The surface this binder covered had two parts: the exposed face of a helix, offering an isoleucine and a leucine among polar side chains, and a neighboring loop, where prolines and a phenylalanine lay among positive charges. It belonged to a response regulatory domain-containing protein from an unclassified Bacteriovorax.

Here was the target: MASKIVLVDDDDKIAELSGQSLISKGYDVTIFTEPALAIEFILTHSDVDIIITDNIMPGINGQELIEKCYEERPDLKFILATGDDSSGIEISQYNNSVVIVPKPFKRKDLIDAIEAFK

And here was the starting design, a helical minibinder of 76 residues: SDEELEELYAEVVRKARGLSKPERNWLYVIFMFSGDSEEVIAILRRFVSAKSREEAERLVREMRELAERLAREEQQ

Predicted structure:
């Protein structure tokens, strides 16, 4: 069963480039630059399995996105991409459904995280 | 060598702490596309060696252009 991935990053060009990097490796990726639209899509599409989100975003940040989606769909898995200054992130409440991938990362690091959920 | 490349990446990360979030994001996305190509290594060495903000800003623009080109090449 192919996993459907949603990728969320508020920077249009970074979101496109990051998404294309995964698509070139055969992943089914849907890209959003607005977290609120991503949340709506995720919660209305039961075939979504994995969420990759940047942490610092205007409006709804990555931690808030994870909280909202997990509350409604605790079966979801999340990859939180964050920089070195991400101290204070609490993920223990999500029962290993959230993995933090520190920046910078190679495509392999991201793929390894995706594959570890399967 | 792999060891020299790892040292370069470590220096890049340290210097990147002085960049804004959008600038750091461009640096990070290059890692996803190219790995250890000579072109990427060359621009990273110039970034580590930059001695002025003007030079660093120019290199970030060059990194954006390189990332966009590499993305196009993967789609073709």
């Amino acid at each position: 069963m192919a996993s459907k991935i949603v990728l969320v990053d508020d920077d249009d060009k970074i979101a496109e480039l990051s998404g294309q990097s995964l698509i070139s490796k055969g992943y089914d990726v849907t890209i959003f630059t607005e977290p609120a639209l991503a949340i709506e899509f995720i919660l209305t599409h039961s075939d979504v399995d994995i969420i990759i989100t940047d942490n610092i975003m205007p409006g709804i940040n990555g931690q808030e996105l994870i909280e909202k989606c997990y509350e409604e769909r605790p079966d979801l898995k999340f990859i939180l991409a964050t920089g070195d200054d991400s101290s204070g992130i609490e993920i223990s409440q999500y029962n290993n459904s959230v993995v933090i991938v520190p920046k910078p990362f190679k495509r392999k690091d991201l793929i390894d995280a995706i594959e570890a959920f399967k | 060598s792999d060891e020299e490349l790892e040292e370069l990446y470590a220096e890049v990360v340290r210097k990147a702490r002085g960049l804004s979030k959008p600038e750091r994001n461009w640096l990070y996305v290059i890692f996803m596309f190219s790995g250890d190509s000579e072109e990427v290594i060359a621009i990273l060495r110039r970034f580590v060696s930059a001695k002025s903000r003007e030079e660093a800003e120019r290199l970030v623009r060059e990194m954006r252009e390189l990332a966009e080109r590499l993305a196009r090449e993967e789609q073709q």

All the structures and binding outcomes were predictions about the interface, with no experiment behind them.

At the start, the binder's second helix lay across target I14 and L17 and reached the loop at target P104 and F105, with the first and fourth helices adding contacts on either side. A script chose the replacements, and each trial was built on, and compared with, the best design so far.

## Trial 1: Y28N, V29M, E74R

In the binder's second helix, Y28 rested against target K103 and P104, and V29 against target I14 and L17. In its fourth helix, E74 formed a salt bridge with target R107. With all three replaced, computed binding stayed about level, and the starting design was retained.

Binder N28 hydrogen-bonded to the backbone of target F105, and M29 kept the valine's partners, but R74 put a positive charge beside target R107. Gains and losses may have cancelled.

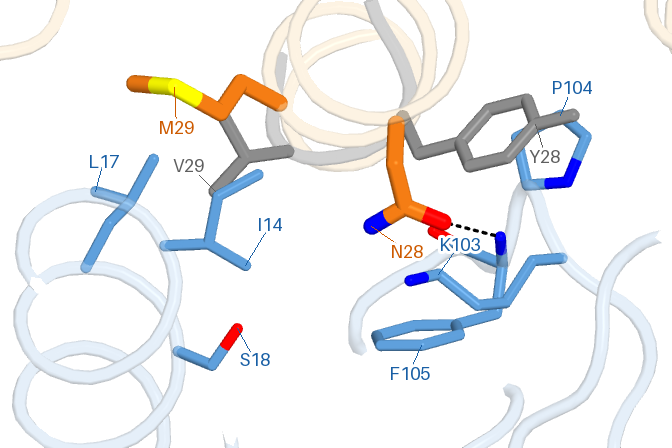
Y28N and V29M near target I14, L17, P104 and F105, with old side chains gray, new ones orange and target residues blue. The close-ups each come from a single predicted structure, whose polar contacts are dashed; the discussion ignores those that don't recur across predictions.

## Trial 2: Y9R, D36E

Binder Y9, in the first helix, only grazed target K106, and D36, in a binder loop, had no steady partner. Computed binding went up sharply, and both replacements were carried forward.

The new arginine lay against target P104 and hydrogen-bonded to the backbone of target P102, K103 and P104. The glutamate formed salt bridges with target K25 and R107. Arginine is well suited to exposed carbonyls, and glutamate reaches farther than aspartate, so either or both could have supplied the gain.

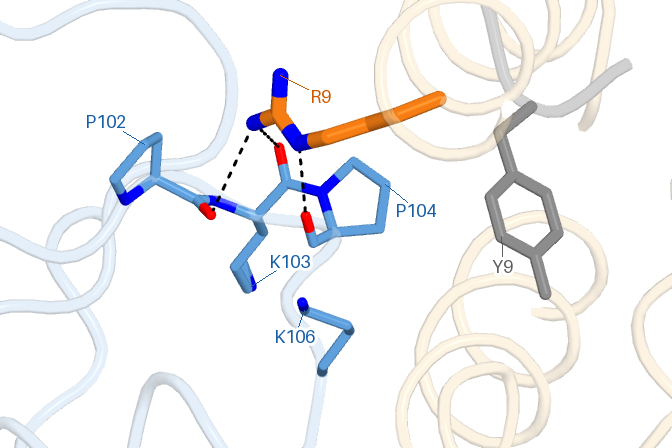
Y9R beside target P102, K103, P104 and K106.

## Trial 3: Y28L, F31Y, E36M

Binder Y28 and F31, a helical turn apart, together covered target K103 through F105, while binder E36 held its two salt bridges. The calculation strongly disfavored this set, and it was dropped.

No reliable bound arrangement emerged, so there were no new contacts to inspect. The lost ring, the added hydroxyl and the missing charge were all possible causes.

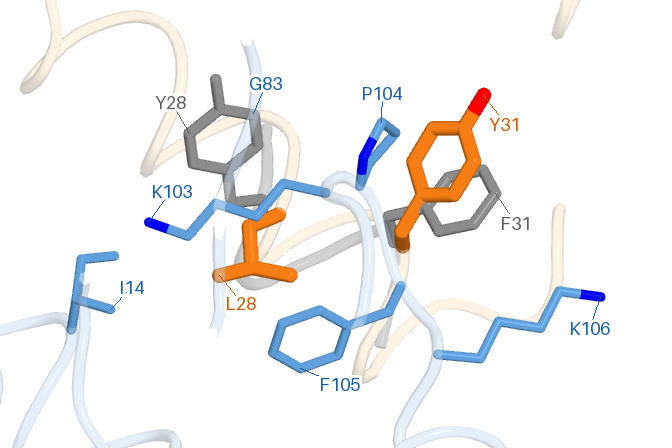
Y28L and F31Y with target I14, K103, P104 and F105.

## Trial 4: N25L, M32W

Along the binder's second helix, N25 touched target I14, and M32 leaned on target S18, F105 and R107. The variant was a poorer predicted binder and was set aside.

Yet the tryptophan reached more widely, adding target L17, S21 and L110, and the leucine met target D11 as well as I14. Elsewhere, binder R9, W26 and V29 each lost a contact. Perhaps the bulky ring displaced its neighbors, or perhaps leucine was poor company for an aspartate.

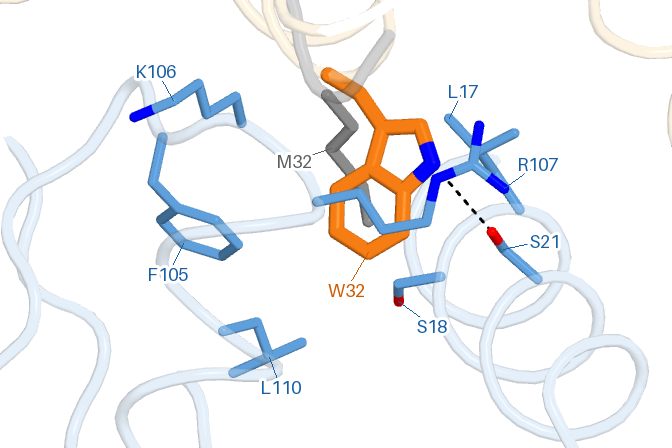
M32W among target L17, S18, S21, F105, R107 and L110.

## Trial 5: F31I, S34R

Binder F31 sat against target P104 and F105, and S34, in the binder's loop, just brushed target K106. Computed binding fell steeply, and neither replacement was kept.

The binder could not be placed with confidence. A branched isoleucine may have been a poor substitute for a flat ring against proline, and the arginine may have been repelled by this basic stretch of the target.

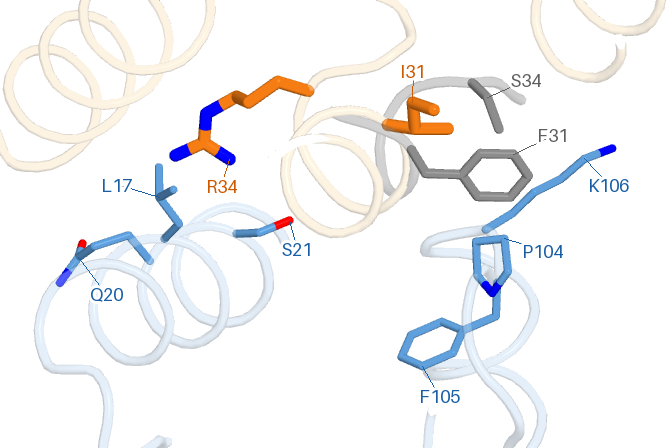
F31I and S34R with target S21, P104, F105 and K106.

## Trial 6: F33Y

This replacement added a single hydroxyl to binder F33, at the end of the second helix, where the ring made only glancing contact with target R107. The result was a better predicted binder, and it became the best design so far.

The tyrosine now lay properly against target R107. A ring with a polar tip probably suited the arginine's surroundings better than a wholly nonpolar one.

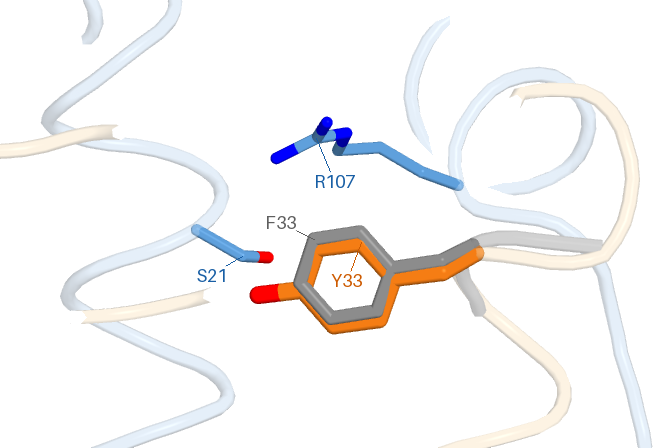
F33Y beside target S21 and R107.

## Trial 7: M32G

Binder M32 nestled against target F105 and R107, and its backbone hydrogen-bonded to the backbones of both. Removing the side chain was predicted to destabilize the complex, so methionine stayed.

Glycine preserved only the backbone bond to target R107. The lost packing was a likely cost in this design, possibly along with glycine's weak preference for helices.

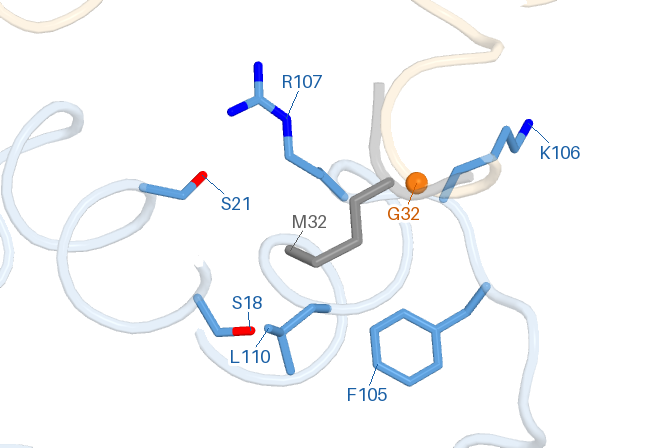
M32G with target S18, F105, R107 and L110.

## Trial 8: W26D, F31G, Y33F

Three rings on the binder's second helix were involved: W26 covered target K13, I14 and L17, F31 met target P104 and F105, and Y33 met target R107. The variant was a far poorer predicted binder and was discarded.

There was no trustworthy model of the complex. Stripping large rings from both halves of the site probably removed too much hydrophobic contact, and the previous gain at binder position 33 had also been reversed.

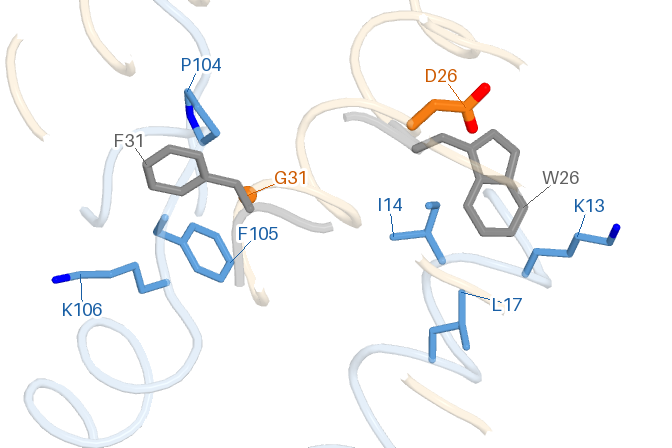
W26D and F31G with target K13, I14, L17, P104 and F105.

## Trial 9: V13I, V29F, G35A

Binder V13, in the first helix, touched target P104. Binder V29 faced target I14 and L17, and G35, in the binder's loop, scarcely reached target K106. The calculation favored these three enlargements, and all were carried forward.

The isoleucine stayed on target P104, the phenylalanine extended its coverage to target S18, and the alanine settled against target K106. Hydrogen bonds also appeared from binder N25 to target D11 and from binder Y33 to target S21. Fuller packing seemed the likely reason, though no one replacement could be credited.

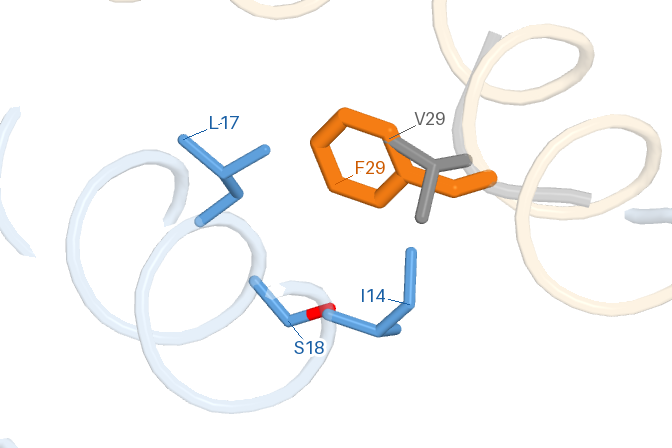
V29F against target I14, L17 and S18.

## Trial 10: Y28F, F29M, F31H

Binder Y28 and F31 shared target P104, while the newly installed F29 spanned target I14, L17 and S18. Computed binding went down a long way, leaving the best design so far unchanged.

Binder F28 kept the tyrosine's contacts, but M29 lost target S18 and H31 lost target F105. I would suspect the more polar histidine, since every variant lacking binder F31 had fared very badly, although each carried other replacements too.

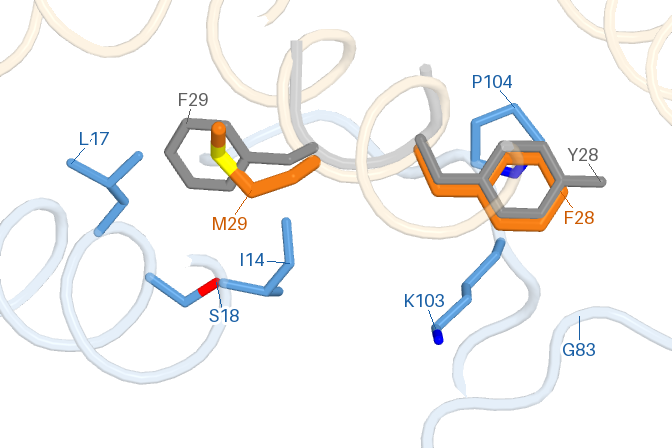
F29M and Y28F near target I14, L17, S18, K103 and P104.

## Trial 11: W26L

Binder W26 spread its broad ring over target K13, I14 and L17. With leucine there, the calculation showed no clear preference, and tryptophan was retained.

Leucine touched only target I14, but binder E68 gained a salt bridge to target K13, and binder Y33 a hydrogen bond to target R107. These may have compensated, or the full ring may simply have been dispensable.

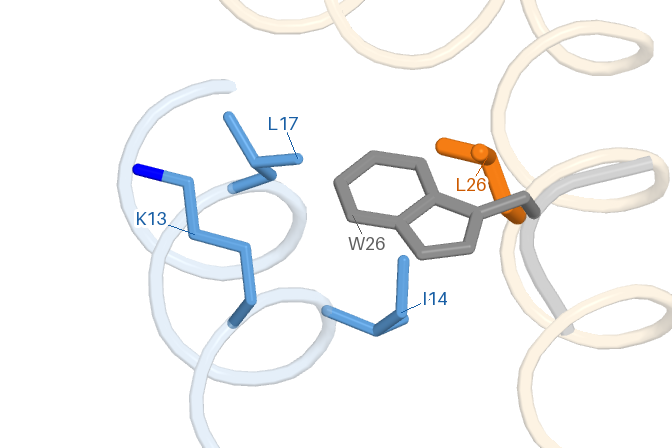
W26L beside target K13, I14 and L17.

## Trial 12: A10R, M32G, K51R

Neither A10, in the binder's first helix, nor K51, in one of its loops, had a lasting target contact. Binder M32 still held target F105 and R107. Computed binding was essentially unchanged, and the set was not adopted.

Neither arginine found a steady partner, and glycine kept the backbone bond to target R107. Since M32G had been costly earlier, either the arginines offset it or the design had become more tolerant.

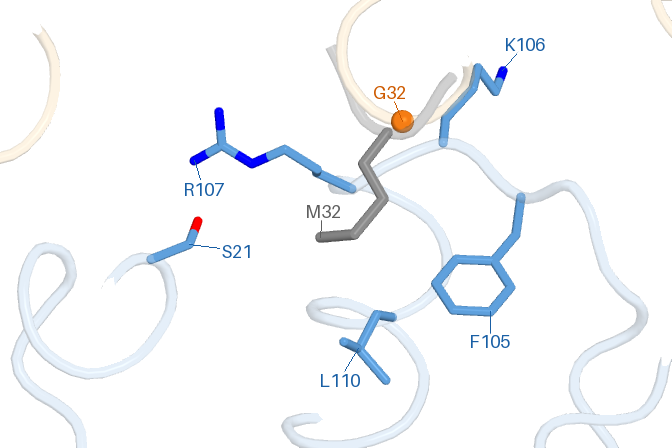
M32G near target S21, F105 and R107.

## Trial 13: V12I, M32G

Here the methionine lying on target F105 and R107 was replaced along with binder V12, a first-helix residue that only skimmed target P104. The variant was neither a better nor a poorer predicted binder, and it was not kept.

The isoleucine made no steady contact, and glycine again held target R107 through its backbone. The same outcome with a different companion pointed toward tolerance in the design itself.

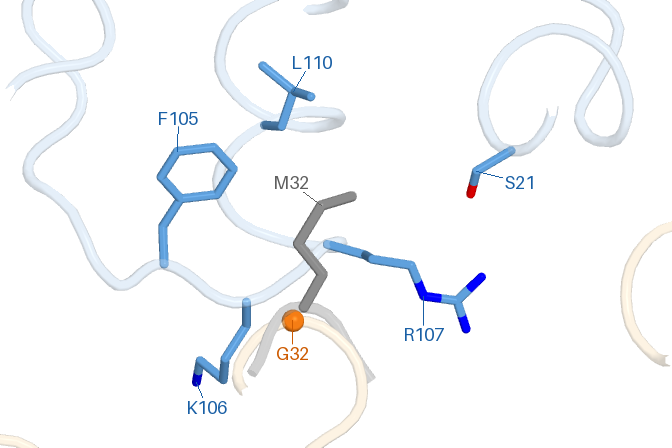
M32G beside target F105, K106 and R107.

## Trial 14: A67V

Binder A67 sat in the fourth helix, without any regular contact with the target. Valine there was predicted to destabilize the complex severely, so alanine remained.

The valine only grazed target L17, while binder N25 lost target D11 and I14, and binder L5 lost target K106. Those contacts did not readily explain so large a fall. One possibility was that the branched side chain crowded the binder's own helices and shifted its binding face.

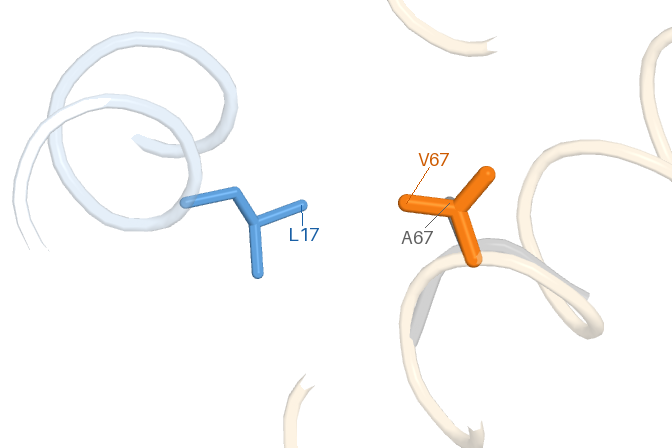
A67V near target L17.

## Trial 15: E36R

This replacement reversed the charge of binder E36, the loop residue paired with target R107. Computed binding went down, and glutamate kept its place.

The arginine found no steady partner, and nearby binder Y33 and A35 lost contacts too. Putting a positive charge by a basic patch probably loosened this end of the interface.

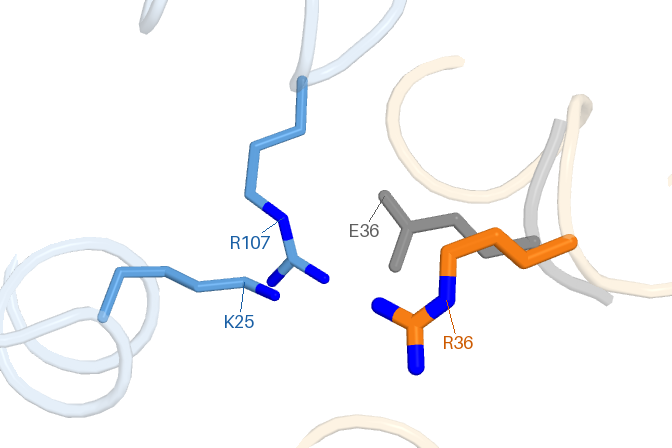
E36R with target K25 and R107.

## Trial 16: M32G

Binder M32, still against target F105 and R107, was now replaced alone in the design from trial 9. The change was neither favored nor disfavored by the calculation, and methionine was retained.

The backbone bond to target R107 survived, binder K21 gained contact with target I56, and binder E74 with target S21. So the companion replacements in trials 12 and 13 had not been needed. The contrast with trial 7 suggested that the packing added in trial 9 had made the methionine side chain less important.

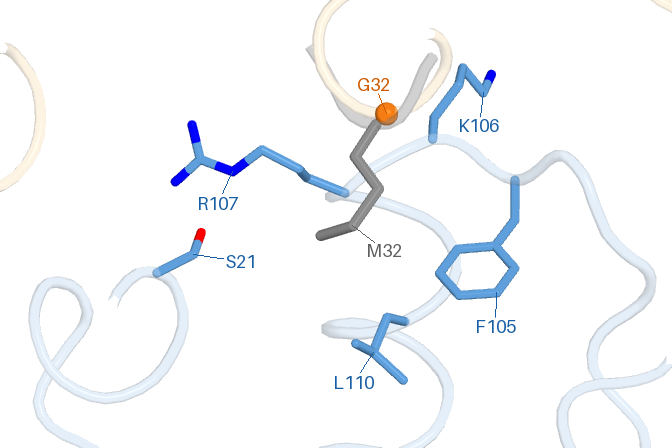
M32G among target S21, F105, R107 and L110.

## Trial 17: V12E, F29P, A71E

Binder V12 and A71, in the first and fourth helices, lightly touched target P104 and L17 respectively, while binder F29 covered target I14, L17 and S18. This combination was heavily disfavored by the calculation and went no further.

No dependable binding position was found. Proline probably disrupted the second helix as well as removing its ring, and the glutamates may have brought charge too near hydrophobic surfaces.

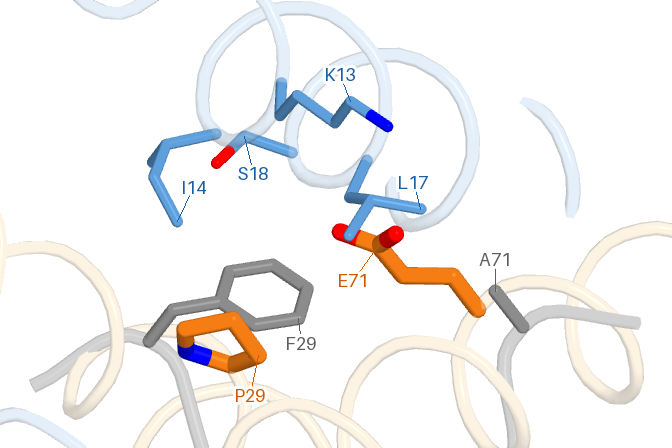
F29P and A71E, with the variant laid onto the earlier design's pose, near target K13, I14, L17 and S18.

## Trial 18: E36D, E74Q

Binder E36 and E74 both formed salt bridges with target R107, and E74 also hydrogen-bonded to target S24. Shortening one and neutralizing the other gave a poorer predicted binder, which was not kept.

The aspartate maintained its salt bridge, and the glutamine hydrogen-bonded to target S24 and R107. The lost charge pair may have mattered, or the shorter acid may have tugged on the binder's loop, where A35 lost target K106. The trial could not separate the two.

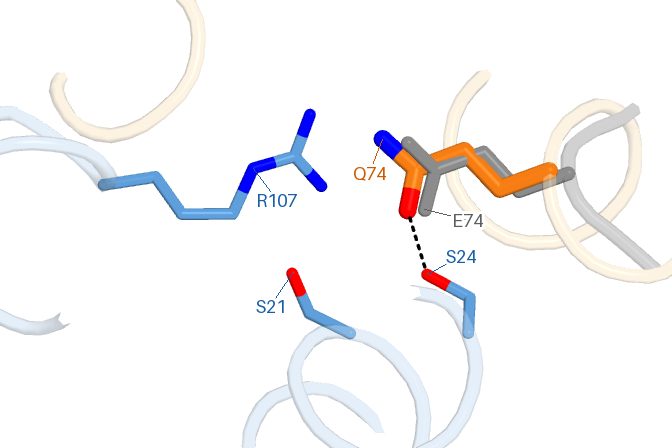
E74Q beside target S21, S24 and R107.

## The resulting design

The best design overall came from trial 9. It carried Y9R, V13I, V29F, F33Y, G35A and D36E, and was a far better predicted binder than the start, with a confidently modelled interface.

Its sequence was: SDEELEELRAEVIRKARGLSKPERNWLYFIFMYSAESEEVIAILRRFVSAKSREEAERLVREMRELAERLAREEQQ

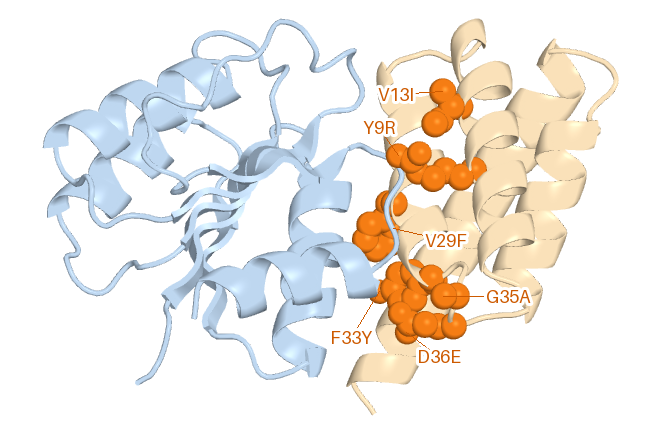
The whole final complex, with the target pale blue, the binder pale orange and side chains that differ from the start as orange spheres.

So what did this target want? The predictions favored hydrophobic cover on both halves of the site: binder F29 and W26 over target I14 and L17, and binder F31, Y28 and I13 around target P104. Polar partners completed that cover, with binder R9 on the target loop's backbone and binder Y33, E36 and E74 around target R107. Single replacements supported Y33 and E36 directly, whereas the case for R9, F29, F31 and E74 rested on combined changes. Binder position 26 tolerated leucine, and position 32 tolerated glycine once the packing elsewhere was fuller.

The predictions argued against giving up binder F31, putting a positive charge at binder position 36, or enlarging binder A67 to valine. Less directly, they warned against proline within the binder's second helix and tryptophan at its position 32, where touching more of the target did not bring better computed binding.